# Reshaping a minibinder for a bacterial RES domain protein

An arginine, set between a histidine and a tyrosine in a short helix, marks the binding site on this bacterial RES domain-containing protein. The binder is an 86-residue minibinder. Every complex described here is a model, and every outcome is a prediction, not a measurement.

Target sequence: MAAETRSFWRIVKHRYAAHAMDGEGARLYGGRWNLRDTTAVYLSESLSLAALELFVHLAPEDSRLRFVAIEVVVPADVAVETVGIGELPDDWTSEPPLEGTQRIGTEWCESMRTAFLRIPSAIVPGEWNVLLNPRHPDWQRCATGKPVAFGFDGRMWKK

Starting binder: QRDELEEVLEEFKANLHKPPDQDPYLDRAYRLFRRRRRRSSSSGSSSERRRDDELLELFIELLNQDPGDHEKDKRIVERILRVLRQ

The predicted pose of the binder on its target:
């Protein structure tokens, strides 16, 4: 019987590959789904969504940066909690993020209920990102793939 | 405005050897630089634009470095700081 898994994805600058899953950026600066001082890692359910989530923050000069894609392989019996869109305030997609979603993710992290939280994408309706709590014991049951060089297609960098 | 970019770069430099890796400080510094550069390109002098172009080259070099060569990282950051202080 083959073991079932699912995959989540993260794209980072090449320089950061060895620490891509430590959650320090989110802890220091917060994110849409966490307050400062909460360790969390932002993944996506697909590589293409991971690429779009990163790309919306890039400027044209970033075409010169080196990126890597990292697969996170999760056993099927690792629990994943899902946040429903109906539970979110109407302005949850605002930029900059508001405290409503930050508190949801922070309370989830503090609860230690699951290693993963599925959260809706603010940029692609109907698709999902995944928050990882790297301090949850189920994280140790997961594997990360070798970082693979990732390039955005040159046509994406319009003048 | 306070020179937050310079402060963050000094923090990165001061913490190069400490676990955990201090790369979030470098990422913050680059974001601050890009914001500053966007403002300069619309209203800055030609010497400010040349300085910002030099800074961009140094940031790209630093960000594309393989991690772990702390002496090389330090030298590049010190060059960035010198250019900022001109």
């Amino acid at each position: 019987m083959a073991a079932e898994t699912r995959s989540f994805w993260r794209i980072v600058k090449h320089r950061y590959a060895a620490h891509a899953m430590d959650g320090e950026g989110a802890r220091l600066y917060g994110g849409r789904w966490n307050l400062r001082d909460t360790t969390a890692v932002y993944l996506s359910e697909s590589l293409s969504l991971a690429a779009l989530e990163l790309f919306v923050h890039l400027a044209p000069e970033d075409s010169r940066l080196r990126f890597v894609a990292i697969e996170v392989v999760v056993p099927a019996d690792v629990a994943v909690e899902t946040v429903g869109i109906g539970e979110l305030p109407d302005d949850w997609t605002s930029e900059p993020p508001l405290e409503g979603t930050q508190r949801i993710g922070t309370e989830w992290c503090e609860s230690m209920r699951t290693a993963f939280l599925r959260i809706p994408s603010a940029i692609v309706p109907g698709e999902w990102n995944v928050l990882l709590n790297p301090r949850h014991p189920d994280w140790q049951r997961c594997a990360t793939g070798k970082p693979v060089a990732f390039g955005f297609d040159g046509r994406m960098w319009k003048k | 405005q306070r020179d937050e970019l310079e402060e963050v770069l000094e923090e990165f430099k001061a913490n190069l050897h400490k676990p955990p890796d201090q790369d979030p400080y470098l990422d913050r510094a680059y974001r601050l630089f890009r914001r500053r550069r966007r403002r300069s390109s619309s209203s800055g002098s030609s010497s400010e634009r040349r300085r910002d172009d030099e800074l961009l080259e140094l940031f790209i070099e630093l960000l594309n470095q393989d991690p772990g060569d702390h002496e090389k990282d330090k030298r590049i950051v010190e060059r960035i700081l010198r250019v900022l202080r001109q």

Each step makes replacements in the incumbent, the best design so far, and they carry forward only if the variant outranks it.

## 1. Arg28→Leu/Arg34→Lys

On the binder's second helix, Arg28 rests against target Tyr29 and Arg34 forms a salt bridge with target Asp62. The variant comes out level in the prediction. Leu28 still meets Tyr29, and Lys34 keeps the bridge while touching target Glu61, so the old roles appear covered.

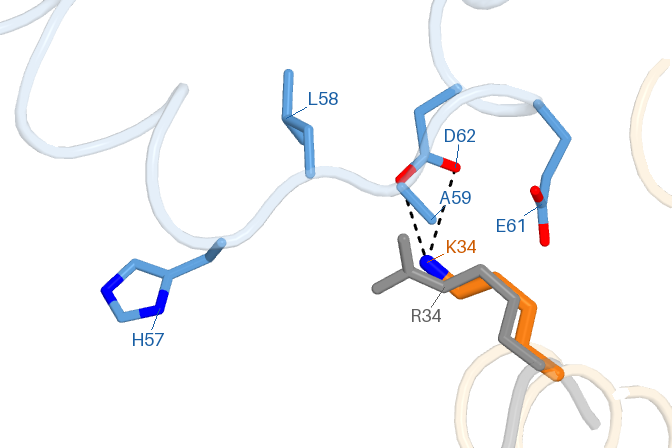
Arg34→Lys near target Glu61 and Asp62, with the old side chain gray, the new one orange and target residues blue. Dashes in these pictures mark polar contacts in a single prediction; a bond that most other predictions lack is treated as absent in the text.

## 2. Pro24→Asp/Arg37→Tyr

Also on the second helix, Pro24 lies against target Glu24, Gly25 and Leu28, while Arg37 grazes target Glu61. The ranking hardly moves. Asp24 brings a like charge close to Glu24, a cost that Tyr37 may offset by settling against Glu61.

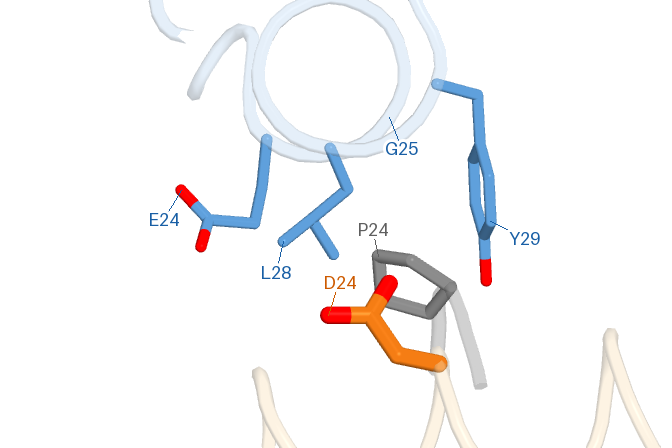
Pro24→Asp beside target Glu24, Gly25, Leu28 and Tyr29.

## 3. Asp21→Glu/Asp66→Asn

Both are binder loop residues. Asp21 brushes target His19, and Asp66 hydrogen-bonds to target His14 and pairs with target Arg66. This design scores alongside the incumbent. Glu21 finds no lasting partner, and Asn66 keeps only the His14 bond, suggesting that the charge here is dispensable.

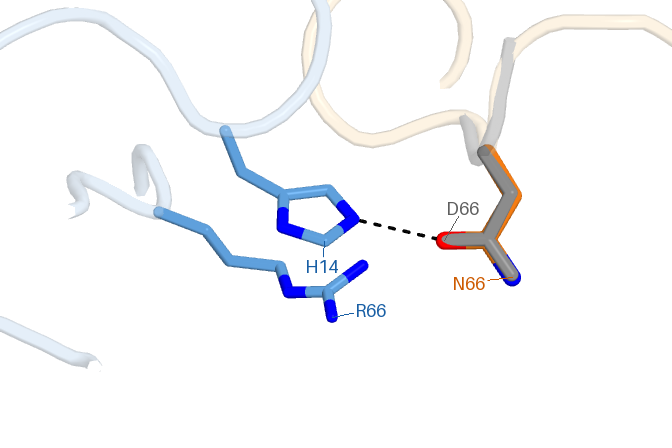
Asp66→Asn with target His14 and Arg66.

## 4. Glu57→Asp/Leu62→Met

In the binder's third helix, Glu57 bridges to target Arg64, and Leu62 makes a backbone hydrogen bond with target Arg15. The prediction is a tie. Both interactions survive, probably because Asp57 retains the charge and a backbone bond depends little on the side chain.

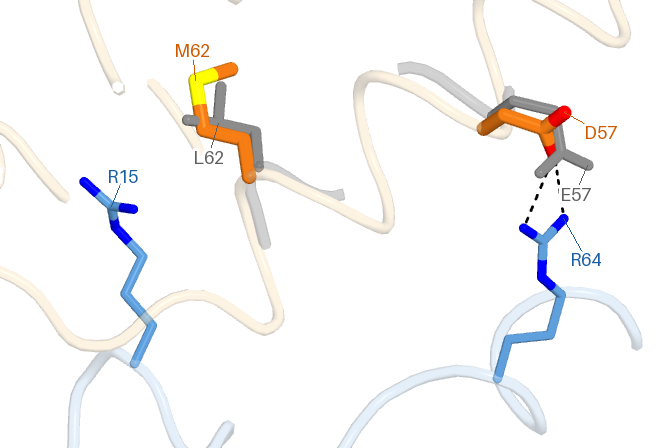
Glu57→Asp and Leu62→Met with target Arg15 and Arg64.

## 5. Pro24→Leu/Leu63→Glu

Binder Pro24 covers the patch around target Leu28, and third-helix Leu63 touches target Lys13 and Leu65. Neither design pulls ahead. Leu24 reaches target Tyr16, and Glu63 preserves the packing while adding a bridge to Lys13. The contacts do not explain why this brings no gain.

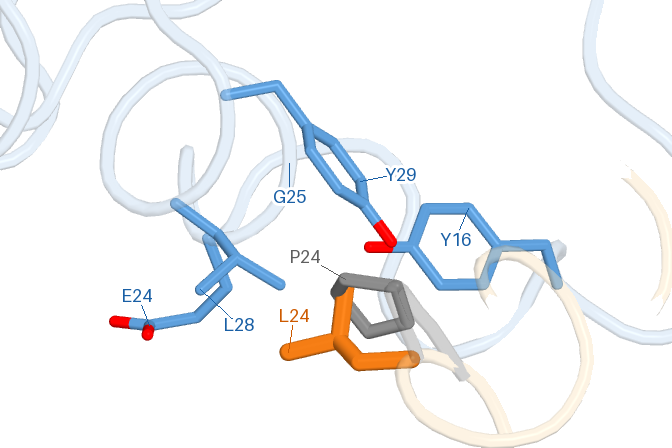
Pro24→Leu among target Tyr16, Glu24, Gly25, Leu28 and Tyr29.

## 6. Arg34→Lys/Asp66→Asn

Binder Arg34 pairs with target Asp62, and binder Asp66 engages target His14 and Arg66. The combination scores about even. As before, Lys34 holds its bridge and Asn66 holds His14, so both seem adequate substitutes.

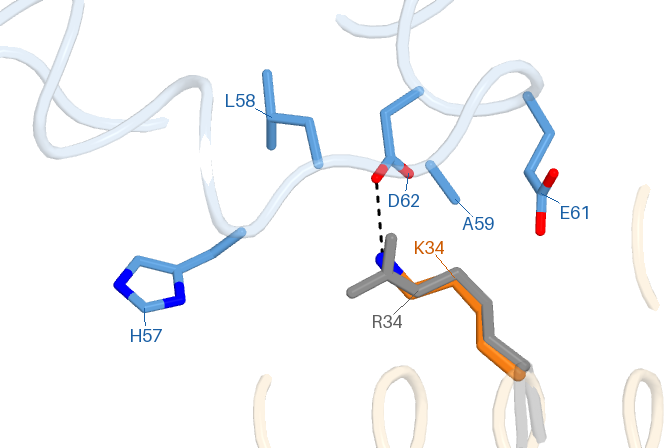
Arg34→Lys beside target His57, Glu61 and Asp62.

## 7. Arg34→Val/Ile60→Tyr

The binder's Arg34 bridges to target Asp62, while third-helix Ile60 leans on target Arg64 and Leu65. Again the predicted standing is unchanged. Val34 gives up the bridge, but Tyr60 hydrogen-bonds to the backbone of target Glu61 and binder Arg38 pairs with that glutamate. Gains and losses may cancel.

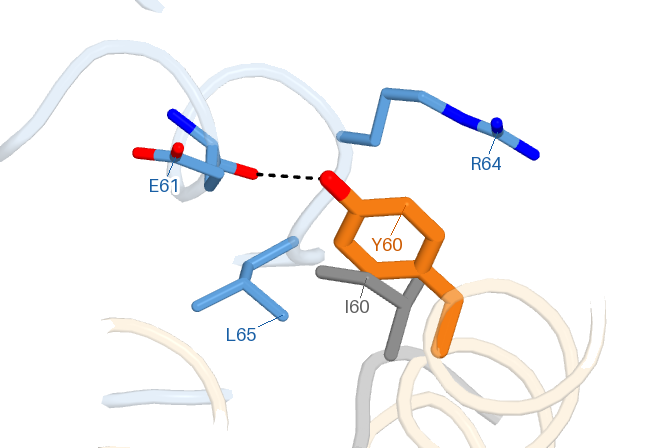
Ile60→Tyr against target Glu61, Arg64 and Leu65.

## 8. Asn64→Asp/Asp73→Phe

Binder Asn64, in the third helix, hydrogen-bonds to the backbone of target Arg64 and Arg66 and touches Leu65 between them. Fourth-helix Asp73 forms a salt bridge with target Arg15. The variant comes out far behind in the prediction.

Asp64 gains a bridge to Arg66 but loses Arg64 and Leu65, plausibly because a carboxylate cannot donate hydrogen bonds as an amide does. Phe73 merely rests on Arg15, leaving its charge without that partner. Binder Leu62 and Asp66 also lose their hydrogen bonds to the target. Either replacement, or both, could be responsible.

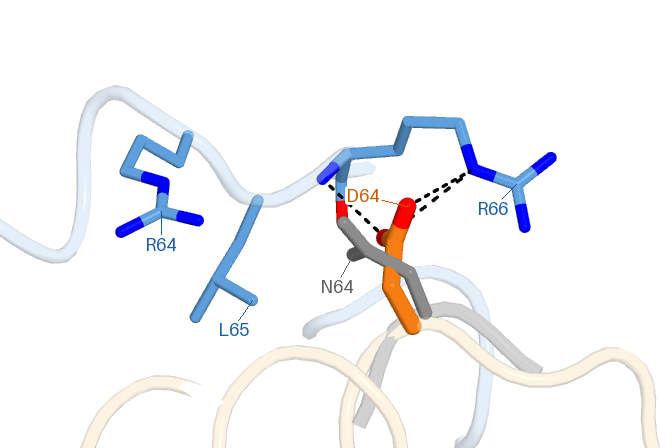
Asn64→Asp along target Arg64, Leu65 and Arg66.

## 9. Phe12→Tyr/Asp27→Glu

Phe12, in the binder's first helix, only skims target Arg15. Second-helix Asp27 bridges to target Lys13 and meets target Tyr16 through packing and a backbone hydrogen bond. This pair comes out ahead in the prediction and becomes the incumbent.

Tyr12 now hydrogen-bonds to Arg15, using the hydroxyl that phenylalanine lacks. The longer Glu27 keeps the old contacts and adds a hydrogen bond to Tyr16. Binder Tyr30 also settles against target Lys13 and Leu65, although binder Asp23 loses a backbone bond to Tyr16. Extending polar reach while preserving the salt bridge probably helps, but the credit cannot be divided.

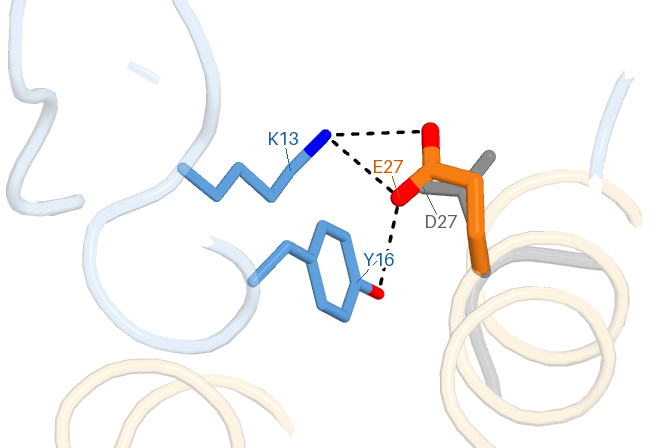
Asp27→Glu with target Lys13 and Tyr16.

## 10. Pro20→Gly/Arg28→His

In the new incumbent, loop residue Pro20 has no stable target contact, and Arg28 lies against target Tyr29. The variant scores above the incumbent, so both replacements carry forward.

Gly20 makes no lasting contact either, and His28 stays on Tyr29. Elsewhere, binder Asp21 reaches target Asp22, and binder Gln65 gains a backbone bond with target Arg15. A more flexible loop or a ring facing the tyrosine might help, but the contacts at the replaced positions offer no clear explanation.

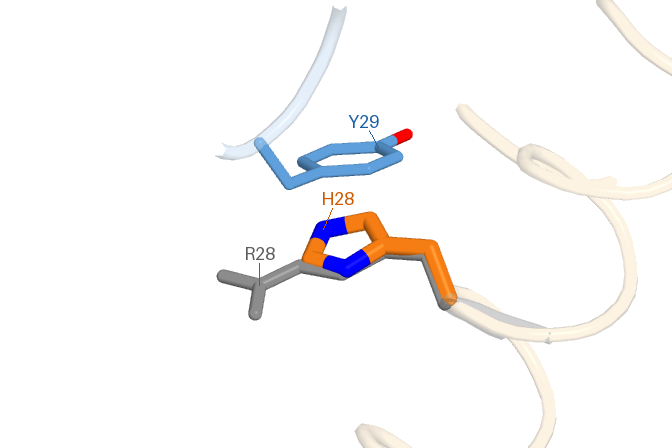
Arg28→His next to target Tyr29.

## 11. Leu26→Glu/Asp66→Glu

Second-helix Leu26 nestles against target Arg15 and Tyr16, while binder Asp66 holds target His14 and Arg66. The result falls far below the incumbent.

Glu26 bridges to Arg15 and hydrogen-bonds to Tyr16, but the leucine's packing is gone, as is binder Tyr12's bond to Arg15. Glu66 keeps Arg66 and loses His14, and binder Asp21 lets go of target His19. Placing a charge in a snug nonpolar spot may cost more in shed water than the new bonds repay.

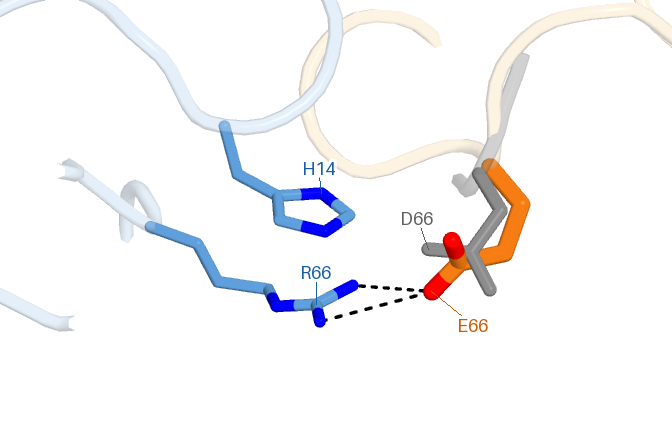
Asp66→Glu near target His14 and Arg66.

## 12. Asp66→Glu/Lys72→Arg

Binder Asp66 again starts on target His14 and Arg66, and fourth-helix Lys72 has no regular partner. The two designs score about the same. Glu66 keeps both partners this time, while Arg72 brings a like charge near target Arg15. Since Glu66 is tolerated here, Glu26 is the likelier cause of the previous drop.

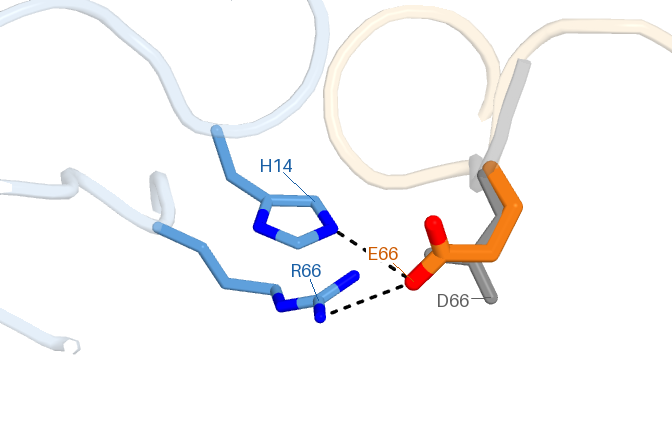
Asp66→Glu alongside target His14 and Arg66.

## 13. Asp21→Asn/Glu57→Lys

Binder Asp21 now hydrogen-bonds to target His19 and touches the acidic target residues Asp22 and Glu24. Binder Glu57 pairs with target Arg64. The prediction shows no real difference. Asn21 trades repulsion from Asp22 for a hydrogen bond, while Lys57 scarcely reaches Arg64. Either the effects balance or neither matters much.

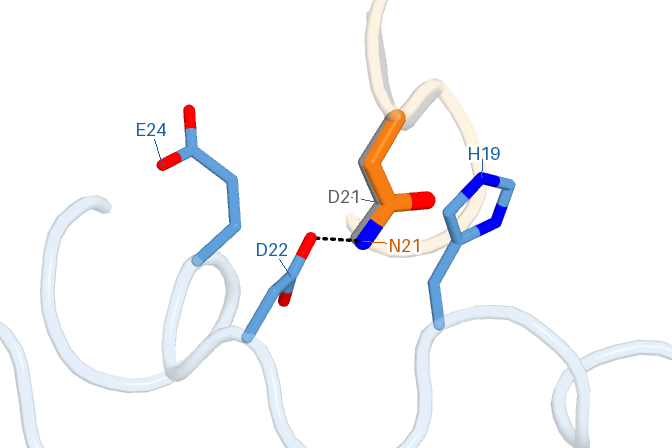
Asp21→Asn with target His19, Asp22 and Glu24.

## 14. Asp21→Lys/Tyr30→Ile

Binder Asp21 bonds to target His19. Second-helix Tyr30 lies across target Lys13 and Leu65 and hydrogen-bonds to target Asp62. This variant comes out behind in the prediction.

Lys21 leaves His19 for a bridge to target Glu24. Ile30, with neither ring nor hydroxyl, loses the tyrosine's contacts and only grazes target Tyr16. Other replacements at position 21 have been tolerated, so losing Tyr30 is the more probable cause, though it is not tested alone.

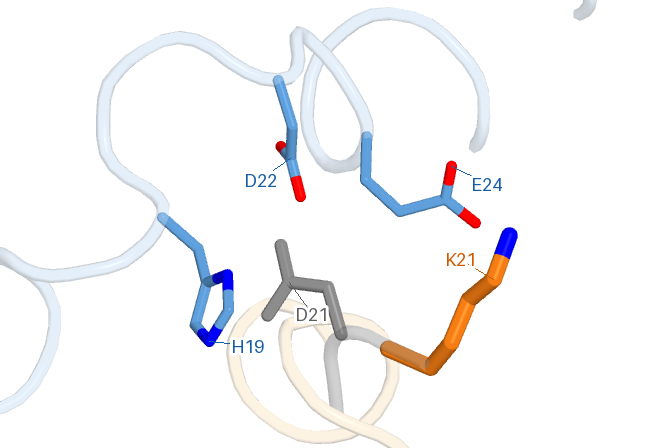
Asp21→Lys near target His19, Asp22 and Glu24.

## 15. Asp21→Leu/Arg34→Met

Binder Asp21 engages target His19, while binder Arg34 bridges to target Asp62 and bonds to the backbone of target His57. The variant holds level with the incumbent. Leu21 makes only glancing contact, and Met34 rests on target Glu61. Shedding these polar contacts without a penalty suggests that neither is essential.

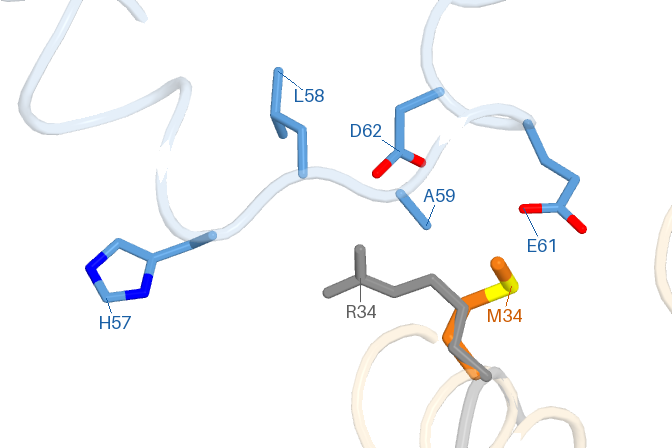
Arg34→Met beside target His57, Glu61 and Asp62.

## What the predictions favor

The best design is the one from step 10, carrying Phe12→Tyr/Pro20→Gly/Asp27→Glu/Arg28→His. It ranks above the starting binder, and its interface is modeled with confidence.

Final binder: QRDELEEVLEEYKANLHKPGDQDPYLEHAYRLFRRRRRRSSSSGSSSERRRDDELLELFIELLNQDPGDHEKDKRIVERILRVLRQ

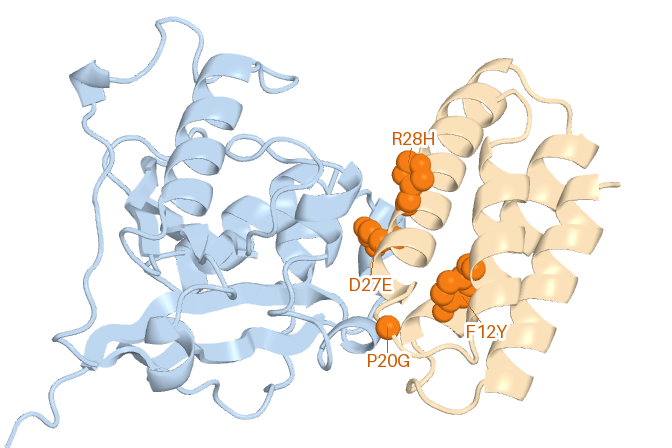
The whole final complex, with the target pale blue, the binder pale orange and side chains that differ from the start as orange spheres.

The predictions favor a close fit around target Lys13, Arg15 and Tyr16. On the binder, that means a hydroxyl-bearing Tyr12 and an acidic Asp73 for Arg15, a nonpolar Leu26 against Arg15 and Tyr16, and a long acidic Glu27 reaching Lys13 and Tyr16. Binder Tyr30 spans to target Asp62 and Leu65, and the amide of binder Asn64 grips the neighboring target backbone. Gly20 and His28 are favored together. All these preferences are inferred from paired replacements.

Binder positions 21, 24, 34 and 57 appear permissive, and position 66 accepts Asp, Asn or Glu. The changes to avoid are a charge at position 26, loss of the tyrosine at 30, and the combination of an acid at 64 with a nonpolar residue at 73. Each comes with a new salt bridge somewhere in the design, yet ranks lower, so the models give no reason to trade an established fit for a charge pair.